# A Nanobody on the Helices of CbpM

An aspartate stood out on the surface of our target, the chaperone modulatory protein CbpM from Paracoccus. It projected from a helix, and the starting nanobody cupped it in backbone hydrogen bonds. Every structure and binding outcome here was estimated by computation, and none was measured.

The target: MTQPHYTLTQTLESVGGLTSEQLERYISAGVVVPVQSEQGPLFREIDLARLNLVVDLAEGYHLDEEALALVLSLVDQLHGLRGDMRAILDAVAREPVETRVRLKAAIREVRVVTR

The starting nanobody: DVQLVESGGGLVQPGGSLRLSCAASGRTISLYDMGWFRQAPGKEREFIGAIGKFGGSTYYAVSEKGRFTISRDNSKNTLYLQMNSLRPEDTAVYYCAADGGFYFFRSADDWDYWGQGTLVTVSS

Folding the sequences together gives this model.
Amino acid sequence: MTQPHYTLTQTLESVGGLTSEQLERYISAGVVVPVQSEQGPLFREIDLARLNLVVDLAEGYHLDEEALALVLSLVDQLHGLRGDMRAILDAVAREPVETRVRLKAAIREVRVVTR
Amino acid sequence: DVQLVESGGGLVQPGGSLRLSCAASGRTISLYDMGWFRQAPGKEREFIGAIGKFGGSTYYAVSEKGRFTISRDNSKNTLYLQMNSLRPEDTAVYYCAADGGFYFFRSADDWDYWGQGTLVTVSS
């Protein structure tokens, strides 16, 4: 299954407020790392998501590129954790109710011990 | 959880304009990236655009070509979609969506909360 990829032009059209100069700076700073192809750089959906967030943060706050890179690093970790949690919760949701009750109780006990 | 209810759909002539509203309750929309999708009969839900929760930046599908404008009014807890220069191919059920993550994606599968939809018919 082919994942959606976006050309440079498609990316600039999709992300409101993003200029070609800004995109070049973000690529150079490692904010996004496009896939290189014979037809030029291609951007994955995660790359567009990163650019959307970066542009929105820049609109709402005055952050330099070093601070943006730090924020994105933290957000990437949170995104990963949310994905892991979603996978765990989906697996739990397929279990019988008594198993789910036992898991909730066990999780609550762990949280009390670690407070 | 946030509950979302779309309104403002209806019959409109080609070339006309329509403004859709998405009233939210349960939670403030300022906590979410908010988006609009549409679904024509027999097709998958198609991303139209979104508005960011931090700076209110707007993002549109490549094919949108500047006809649609997303906005929100946090004081009324309402998201808007202004549609201009409507064409028959814009006929669809339009959905409001909210995402609680930091990243949002164009796939409908990645969005957490949905309204029931409002039908827009563009026909002479």
């Amino acid at each position: 299954m082919t994942q959606p990829h976006y050309t440079l032009t498609q990316t600039l059209e999709s992300v409101g407020g993003l200029t070609s100069e800004q995109l070049e700076r973000y690529i150079s700073a490692g904010v996004v790392v496009p896939v290189q192809s014979e037809q030029g750089p291609l951007f994955r959906e995660i790359d567009l998501a990163r650019l959307n967030l970066v542009v929105d943060l820049a609109e709402g706050y005055h952050l330099d590129e070093e601070a943006l890179a730090l924020v994105l690093s933290l957000v990437d970790q949170l995104h990963g954790l949310r994905g892991d949690m979603r996978a765990i919760l989906d697996a739990v949701a397929r279990e019988p109710v008594e198993t789910r009750v036992r898991l909730k109780a066990a999780i609550r006990e762990v949280r009390v011990v670690t407070r | 959880d946030v509950q979302l209810v779309e309104s403002g759909g209806g019959l409109v002539q080609p070339g006309g304009s329509l403004r859709l509203s998405c009233a939210a309750s349960g939670r403030t929309i300022s906590l979410y990236d908010m988006g609009w999708f549409r679904q024509a009969p027999g097709k998958e839900r198609e991303f139209i655009g979104a508005i960011g929760k931090f700076g209110g930046s707007t993002y549109y599908a490549v094919s949108e070509k500047g006809r649609f404008t997303i906005s929100r009014d946090n004081s009324k807890n309402t998201l808007y979609l202004q549609m201009n220069s409507l064409r028959p191919e814009d006929t669809a059920v339009y959905y409001c969506a909210a995402d609680g993550g930091f990243y949002f994606f164009r796939s409908a599968d990645d969005w957490d909360y949905w309204g029931q939809g409002t039908l827009v018919t563009v026909s002479s």

Numbering each chain sequentially, without an antibody scheme, that aspartate was target Asp56, held by binder residues 53 to 57 in CDR2. In CDR3, binder Tyr103 lay against target Ile46, Ala49, Arg50, Leu53, Val75 and His79 and hydrogen-bonded to Asp76. Each variant carried mutations in the best binder so far, which I'll call the parent.

## The Asp56 cradle and the CDR3 aromatics

The binder with G55P was predicted to be a far weaker hit than the parent. Binder Gly55 had hydrogen-bonded to target Asp56, and with proline no reliable complex emerged. Proline lacks an amide hydrogen and restricts the backbone, and either could have spoiled the cradle.

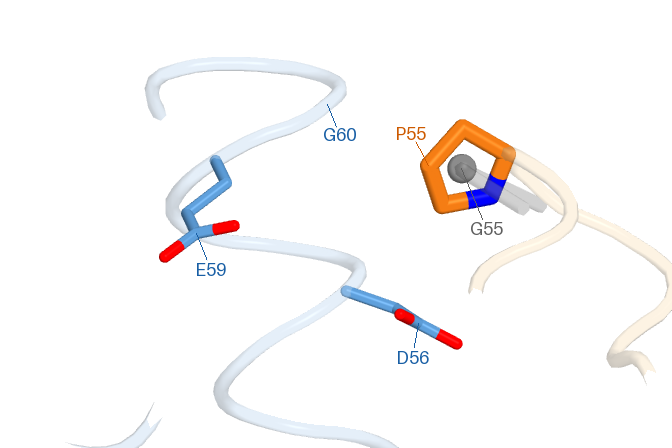
G55P, with the old residue in gray, the new in orange, and target Asp56, Glu59 and Gly60 in blue. Here and below, any dashes link polar atoms that lie close in one sampled model; some don't hold up in repeat predictions, and the text doesn't count them.

In the K53H/Y103F/R106F variant, the modelled hold on the target was much weaker. Binder Lys53 had bonded to target Asp56 through its backbone, while binder Arg106 had only grazed the surface. Phenylalanine at 103 lacked the hydroxyl for target Asp76, but with the pose uncertain, we couldn't single out a mutation.

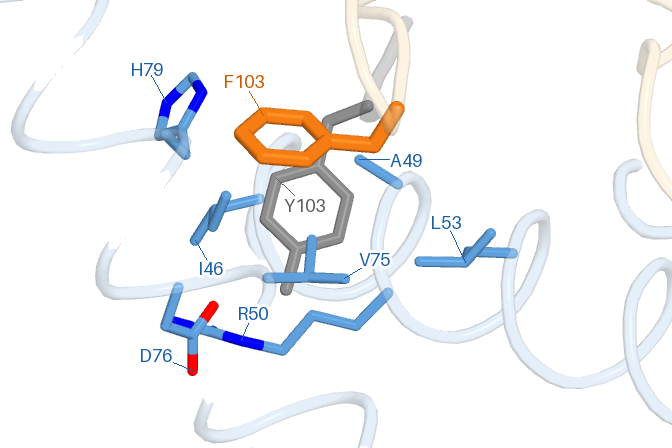
Y103F, laid onto the parent's pose, among target Arg50, Leu53, Asp76 and His79.

The G56Y/S57N/Y103R variant's predicted affinity fell sharply, and its placement was unresolved. Two small cradle residues had grown, and a positive charge had replaced the ring beside target Arg50. Crowding and repulsion were both plausible.

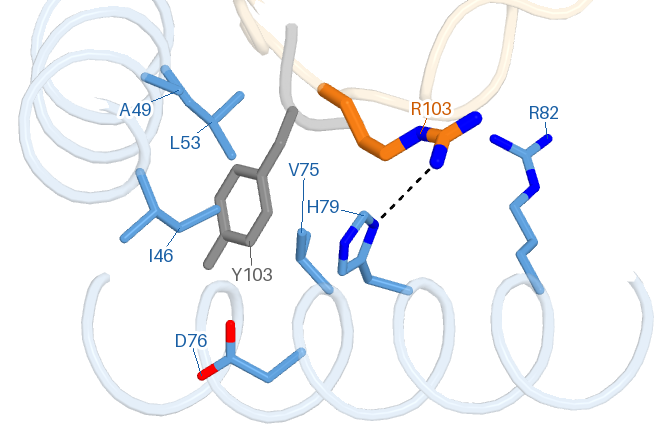
Y103R near target Leu53, Asp76, His79 and Arg82.

## Along CDR3

With G101V/R106K/D112I, we had a weaker predicted hit than the parent. Binder Gly101 and Asp112 had brushed target Arg82, and binder Arg106 had brushed target Tyr6 and Glu45. Such light contacts didn't explain the loss, and the variant offered no dependable structure.

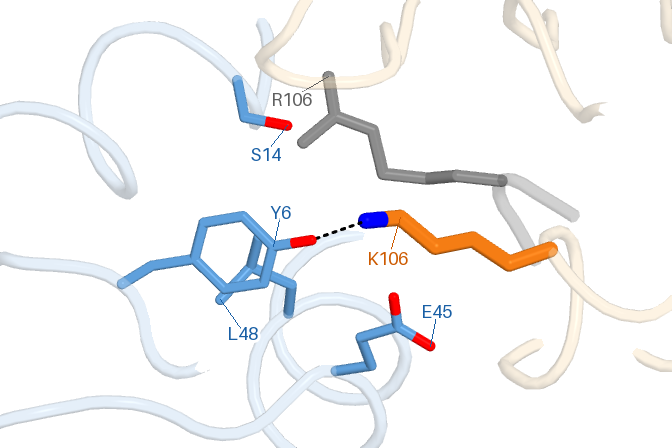
R106K beside target Tyr6, Ser14, Glu45 and Leu48.

In the S57G/F102W/D112G variant, the computed hold was weaker, with no settled pose. Glycine removed the serine side chain that had bonded to target Asp56. Tryptophan may also have been too bulky where binder Phe102 had met target Val75 and Leu78.

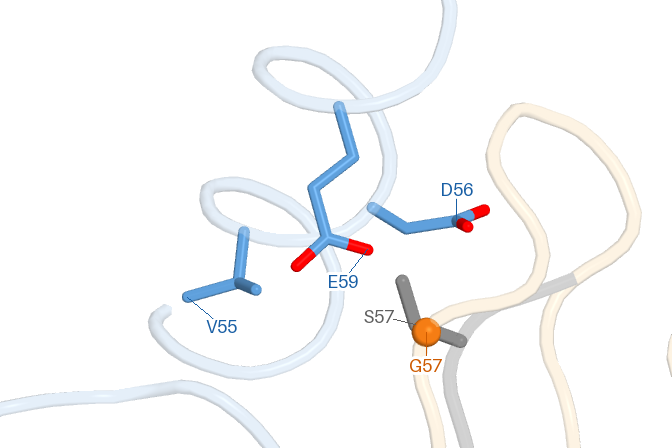
S57G beside target Val55, Asp56 and Glu59.

The R106F variant's predicted affinity increased. Where arginine had hardly made contact, phenylalanine rested against target Tyr6, Glu45 and Leu48, and its backbone bonded to Glu45. Binder Tyr103 also reached target Leu72. Despite the glutamate, this patch seemed to prefer a nonpolar ring to a flexible positive charge. This variant became the parent.

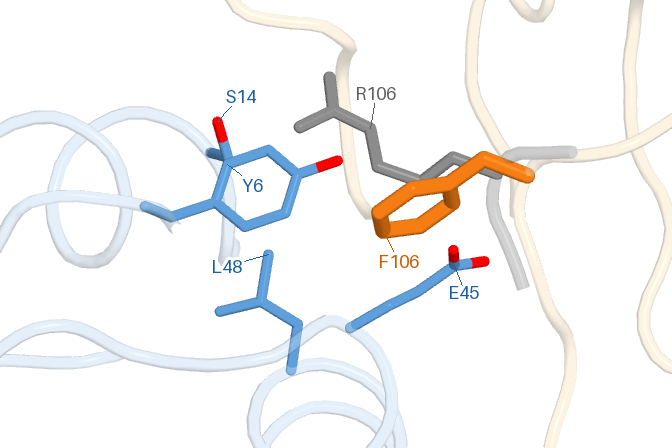
R106F beside target Tyr6, Glu45 and Leu48.

The binder with F102P/F105G/F106M was computed to be a much weaker hit, and it couldn't be placed with confidence. It gave up rings that had covered target Val75, Ile46, Ala49, His79, Tyr6 and Leu48, probably too much packing to surrender at once.

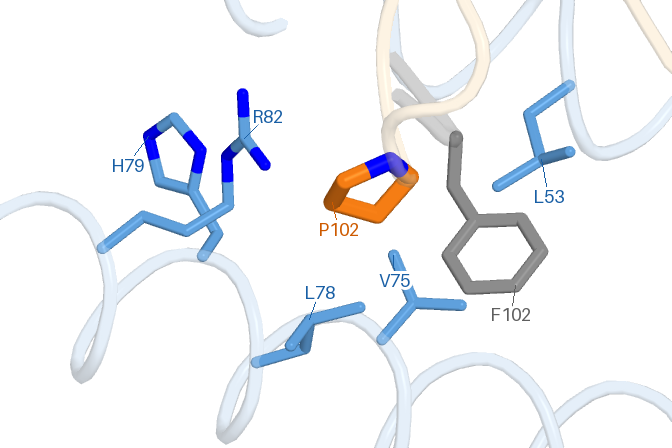
F102P near target Val75, Leu78 and His79.

In the G55V/F105L/F106R variant, the expected hold was far weaker. Valine put a branched side chain in the cradle, leucine replaced the ring at 105, and arginine returned to 106. With no trustworthy pose, loop strain and lost packing remained guesses.

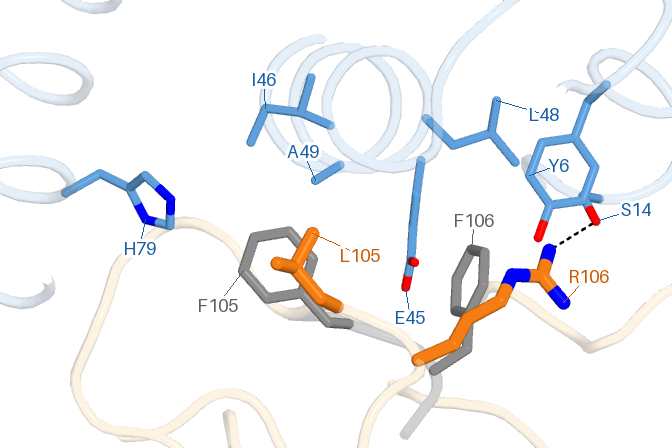
F106R and F105L near target Tyr6, Glu45, Ile46, Leu48 and His79.

## Position 59 and the surrounding rings

The Y59L variant's predicted affinity decreased. Leucine, at the end of CDR2, kept tyrosine's partners, target Ser14, Val15, Leu48 and Asn52. Elsewhere, binder Ser57 lost its side-chain bond to target Asp56 but reached Val55, and binder Tyr103 traded contact with target Leu72 for a bond to Arg50. These mixed shifts gave no clear explanation.

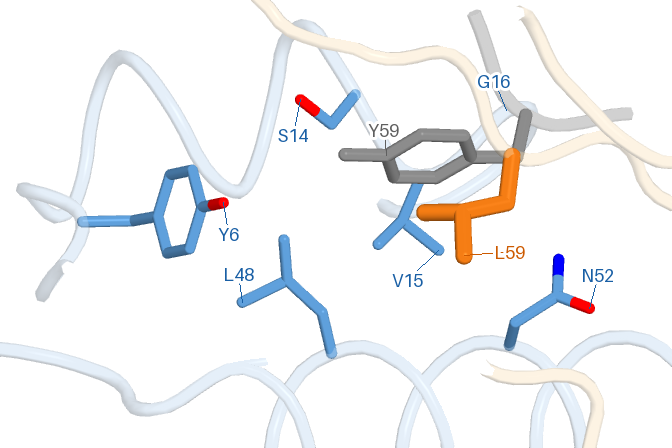
Y59L against target Ser14, Val15, Leu48 and Asn52.

The binder with F54L/F105G/F106M was a far weaker predicted hit. Its Phe54 had spanned target Leu53, Asp56, Leu57 and Tyr61. Removing that ring and those at 105 and 106 presumably loosened both loops, though no convincing complex was available to check.

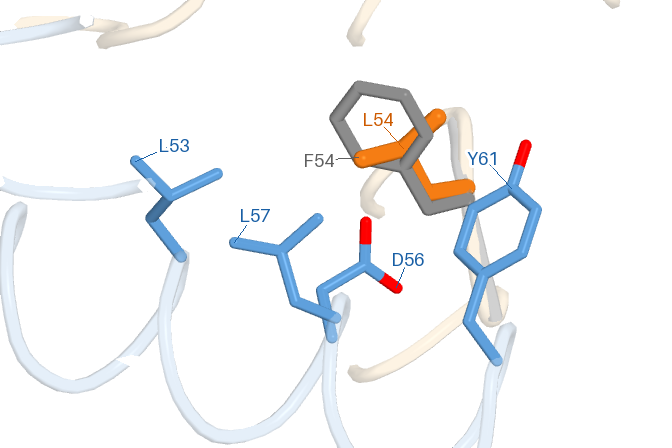
F54L beside target Leu53, Asp56, Leu57 and Tyr61.

In the S57T/Y59F/Y103F variant, the modelled hold was weaker. Binder Thr57 preserved the bonds to target Asp56, and binder Phe59 kept its neighbours. Binder Phe103, however, lost the bond to target Asp76 and the contacts with Ile46 and Leu72. That made its missing hydroxyl the leading suspect, although the mutation wasn't isolated.

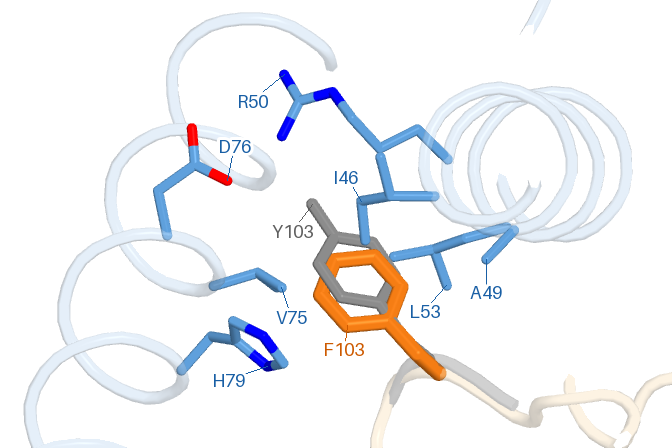
Y103F among target Ile46, Arg50, Val75 and Asp76.

The Y59L/F104I/F105G variant's computed affinity increased. Binder Leu59 kept the same partners, Ile104 only skimmed the target, and Gly105 made no lasting contact. Meanwhile, the backbones of binder Ser57 and Thr58 gained hydrogen bonds to target Asn52, where binder Phe104 had rested.

Perhaps smaller side chains let CDR2 settle closer, outweighing the lost packing and the lost side-chain bond from Ser57. Y59L alone had scored worse, so context evidently mattered. All three mutations joined R106F in the parent.

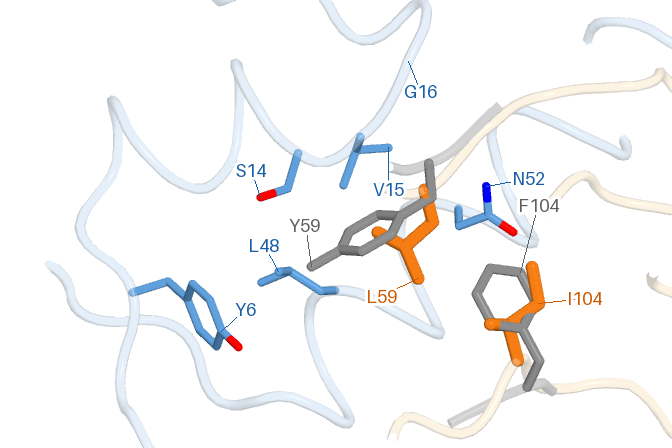
Y59L and F104I near target Ser14, Val15, Leu48 and Asn52.

## The CDR2 turn and the rim of the site

The binder with G52D/Y103N/F106L was predicted to be a much weaker hit, with an uncertain binding position. Binder Asp52 introduced a negative charge near target Asp56, inviting repulsion. Asparagine at 103 probably couldn't span target Arg50 and Asp76, and leucine replaced the ring beside target Leu48.

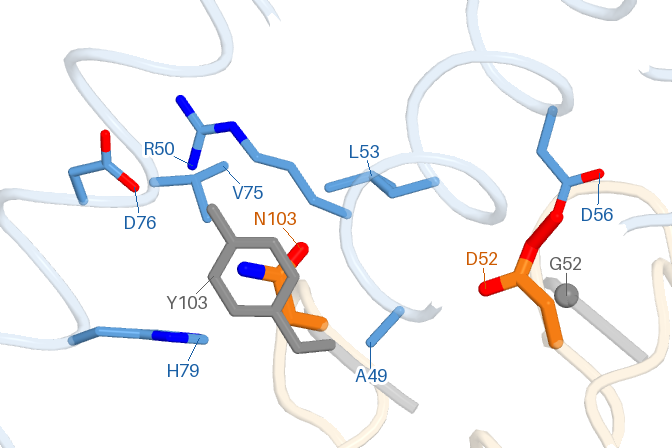
Y103N and G52D near target Arg50, Asp56, Asp76 and His79.

In the F54L/S57V/Y103I variant, the predicted hold was far weaker. Binder Val57 kept its backbone bonds, while binder Leu54 lost target Leu53. Binder Ile103 retained only target Val75 and His79, without the bonds to Arg50 and Asp76. Hydrophobicity alone seemed a poor substitute for tyrosine's reach and polar tip.

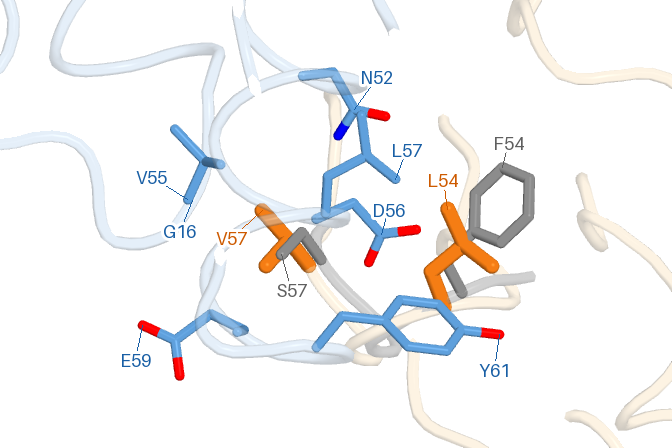
S57V and F54L near target Val55, Asp56, Leu57 and Tyr61.

The L31D/F54I/D109Y variant's modelled affinity increased. Binder Ile54 touched just target Leu53 and Asp56, binder Asp31 in CDR1 had no steady partner, and binder Tyr109 grazed target Arg86.

The likelier benefits were indirect. Binder Asp99 gained salt bridges to target Arg82 and Arg86, binder Ser57 recovered its side-chain bond, and binder Asp33 no longer sat near the like charge of target Asp56. These may have offset backbone bonds lost at binder Lys53 and Gly55. We couldn't credit one mutation, and all three entered the parent.

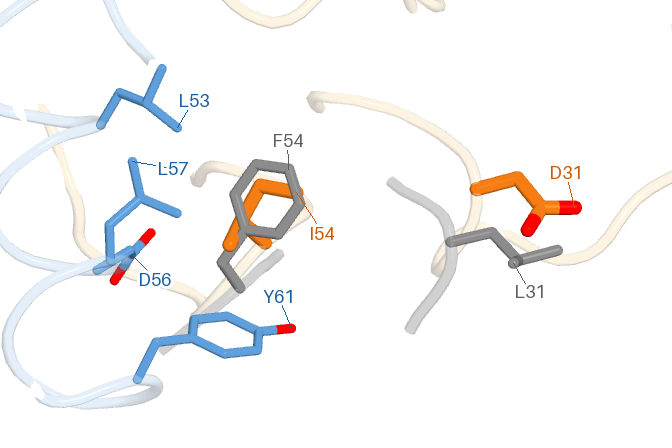
F54I and L31D, with target Leu53, Asp56, Leu57 and Tyr61.

With I54F/L59Y/G100R, the binder was a far weaker computed hit. The restored rings regained their old partners, and Arg100, like the glycine before it, scarcely met target Arg82. But the backbone bonds to target Asn52 disappeared, and binder Asp33 again approached target Asp56. Broader packing may have cost polar fit, and the added positive charge may have contributed.

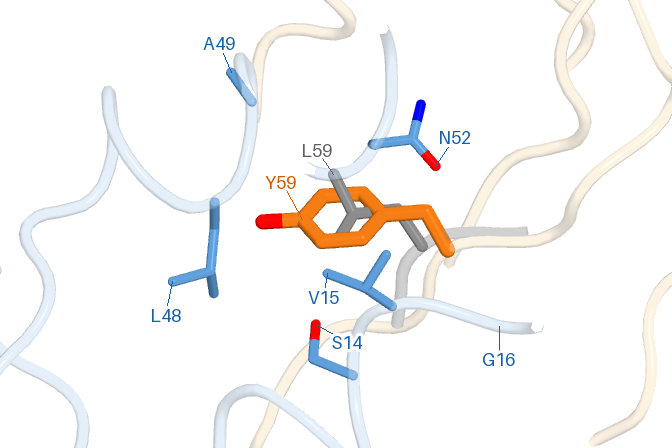
L59Y against target Ser14, Val15, Leu48 and Asn52.

In the G55R/I104R/F106R variant, the expected hold was much weaker, and no credible pose emerged. Long, charged side chains entered the cradle and the positions facing target Ala49 and Leu48. The nearby acidic residues apparently couldn't compensate for accommodating them.

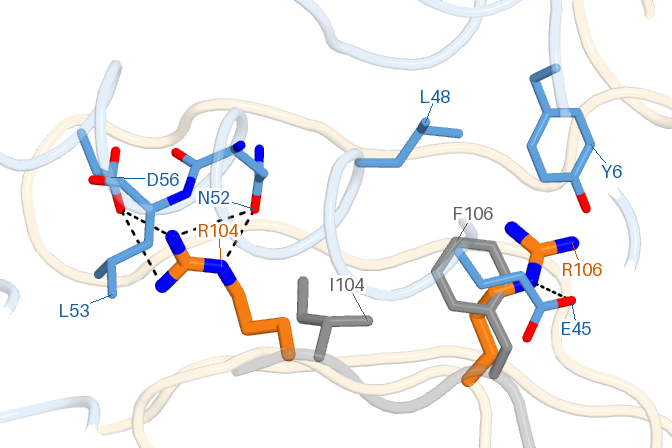
I104R and F106R near target Tyr6, Glu45, Leu48 and Asn52.

The I54F/L59Y/F106E variant's predicted affinity dropped steeply, leaving its structure in doubt. Glutamate replaced a ring beside target Glu45 and Leu48, suggesting repulsion and lost packing. Yet the same two reversions had already accompanied a large loss, so glutamate needn't have been responsible.

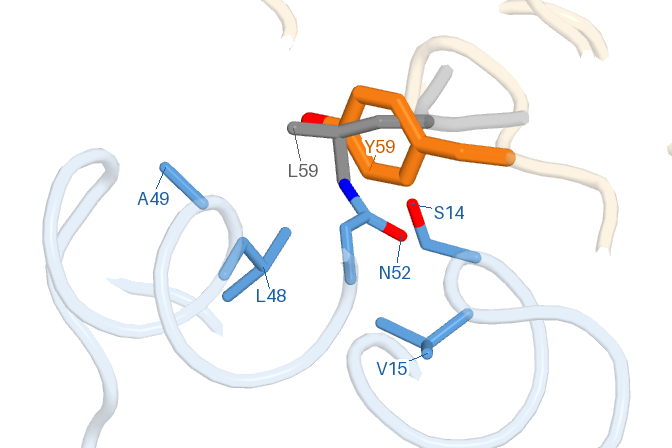
L59Y near target Ser14, Val15, Leu48, Ala49 and Asn52.

## The whole interface

The best design combined L31D/F54I/Y59L/F104I/F105G/R106F/D109Y. It was predicted to bind far better than the start, with moderate confidence in its modelled interface.

Its sequence: DVQLVESGGGLVQPGGSLRLSCAASGRTISDYDMGWFRQAPGKEREFIGAIGKIGGSTLYAVSEKGRFTISRDNSKNTLYLQMNSLRPEDTAVYYCAADGGFYIGFSAYDWDYWGQGTLVTVSS

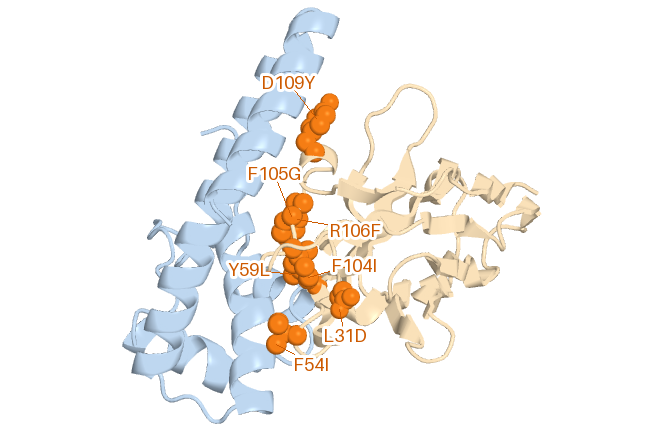
The final complex, with the target pale blue, the binder pale orange and the side chains that differ from the start as orange spheres.

So what did the predictions favor? In CDR2, they favored small residues at binder positions 55 to 57, offering backbone bonds to target Asp56, with further bonds from 57 and 58 to target Asn52. Aliphatic side chains served at 54 and 59, though only in combination with other mutations.

In CDR3, they favored tyrosine at 103, reaching across the helices to target Asp76, and retained phenylalanine at 102 against target Val75 and Leu78. Phenylalanine at 106, beside target Glu45 and Leu48, was the only gain traced to a single mutation. Binder aspartates at 99 and 112 paired with target Arg82 and Arg86.

The predictions argued against proline at 55. Less directly, since these mutations came in groups, they disfavored bulk in the cradle, acids near target Asp56, charge at 106 and replacing binder Tyr103.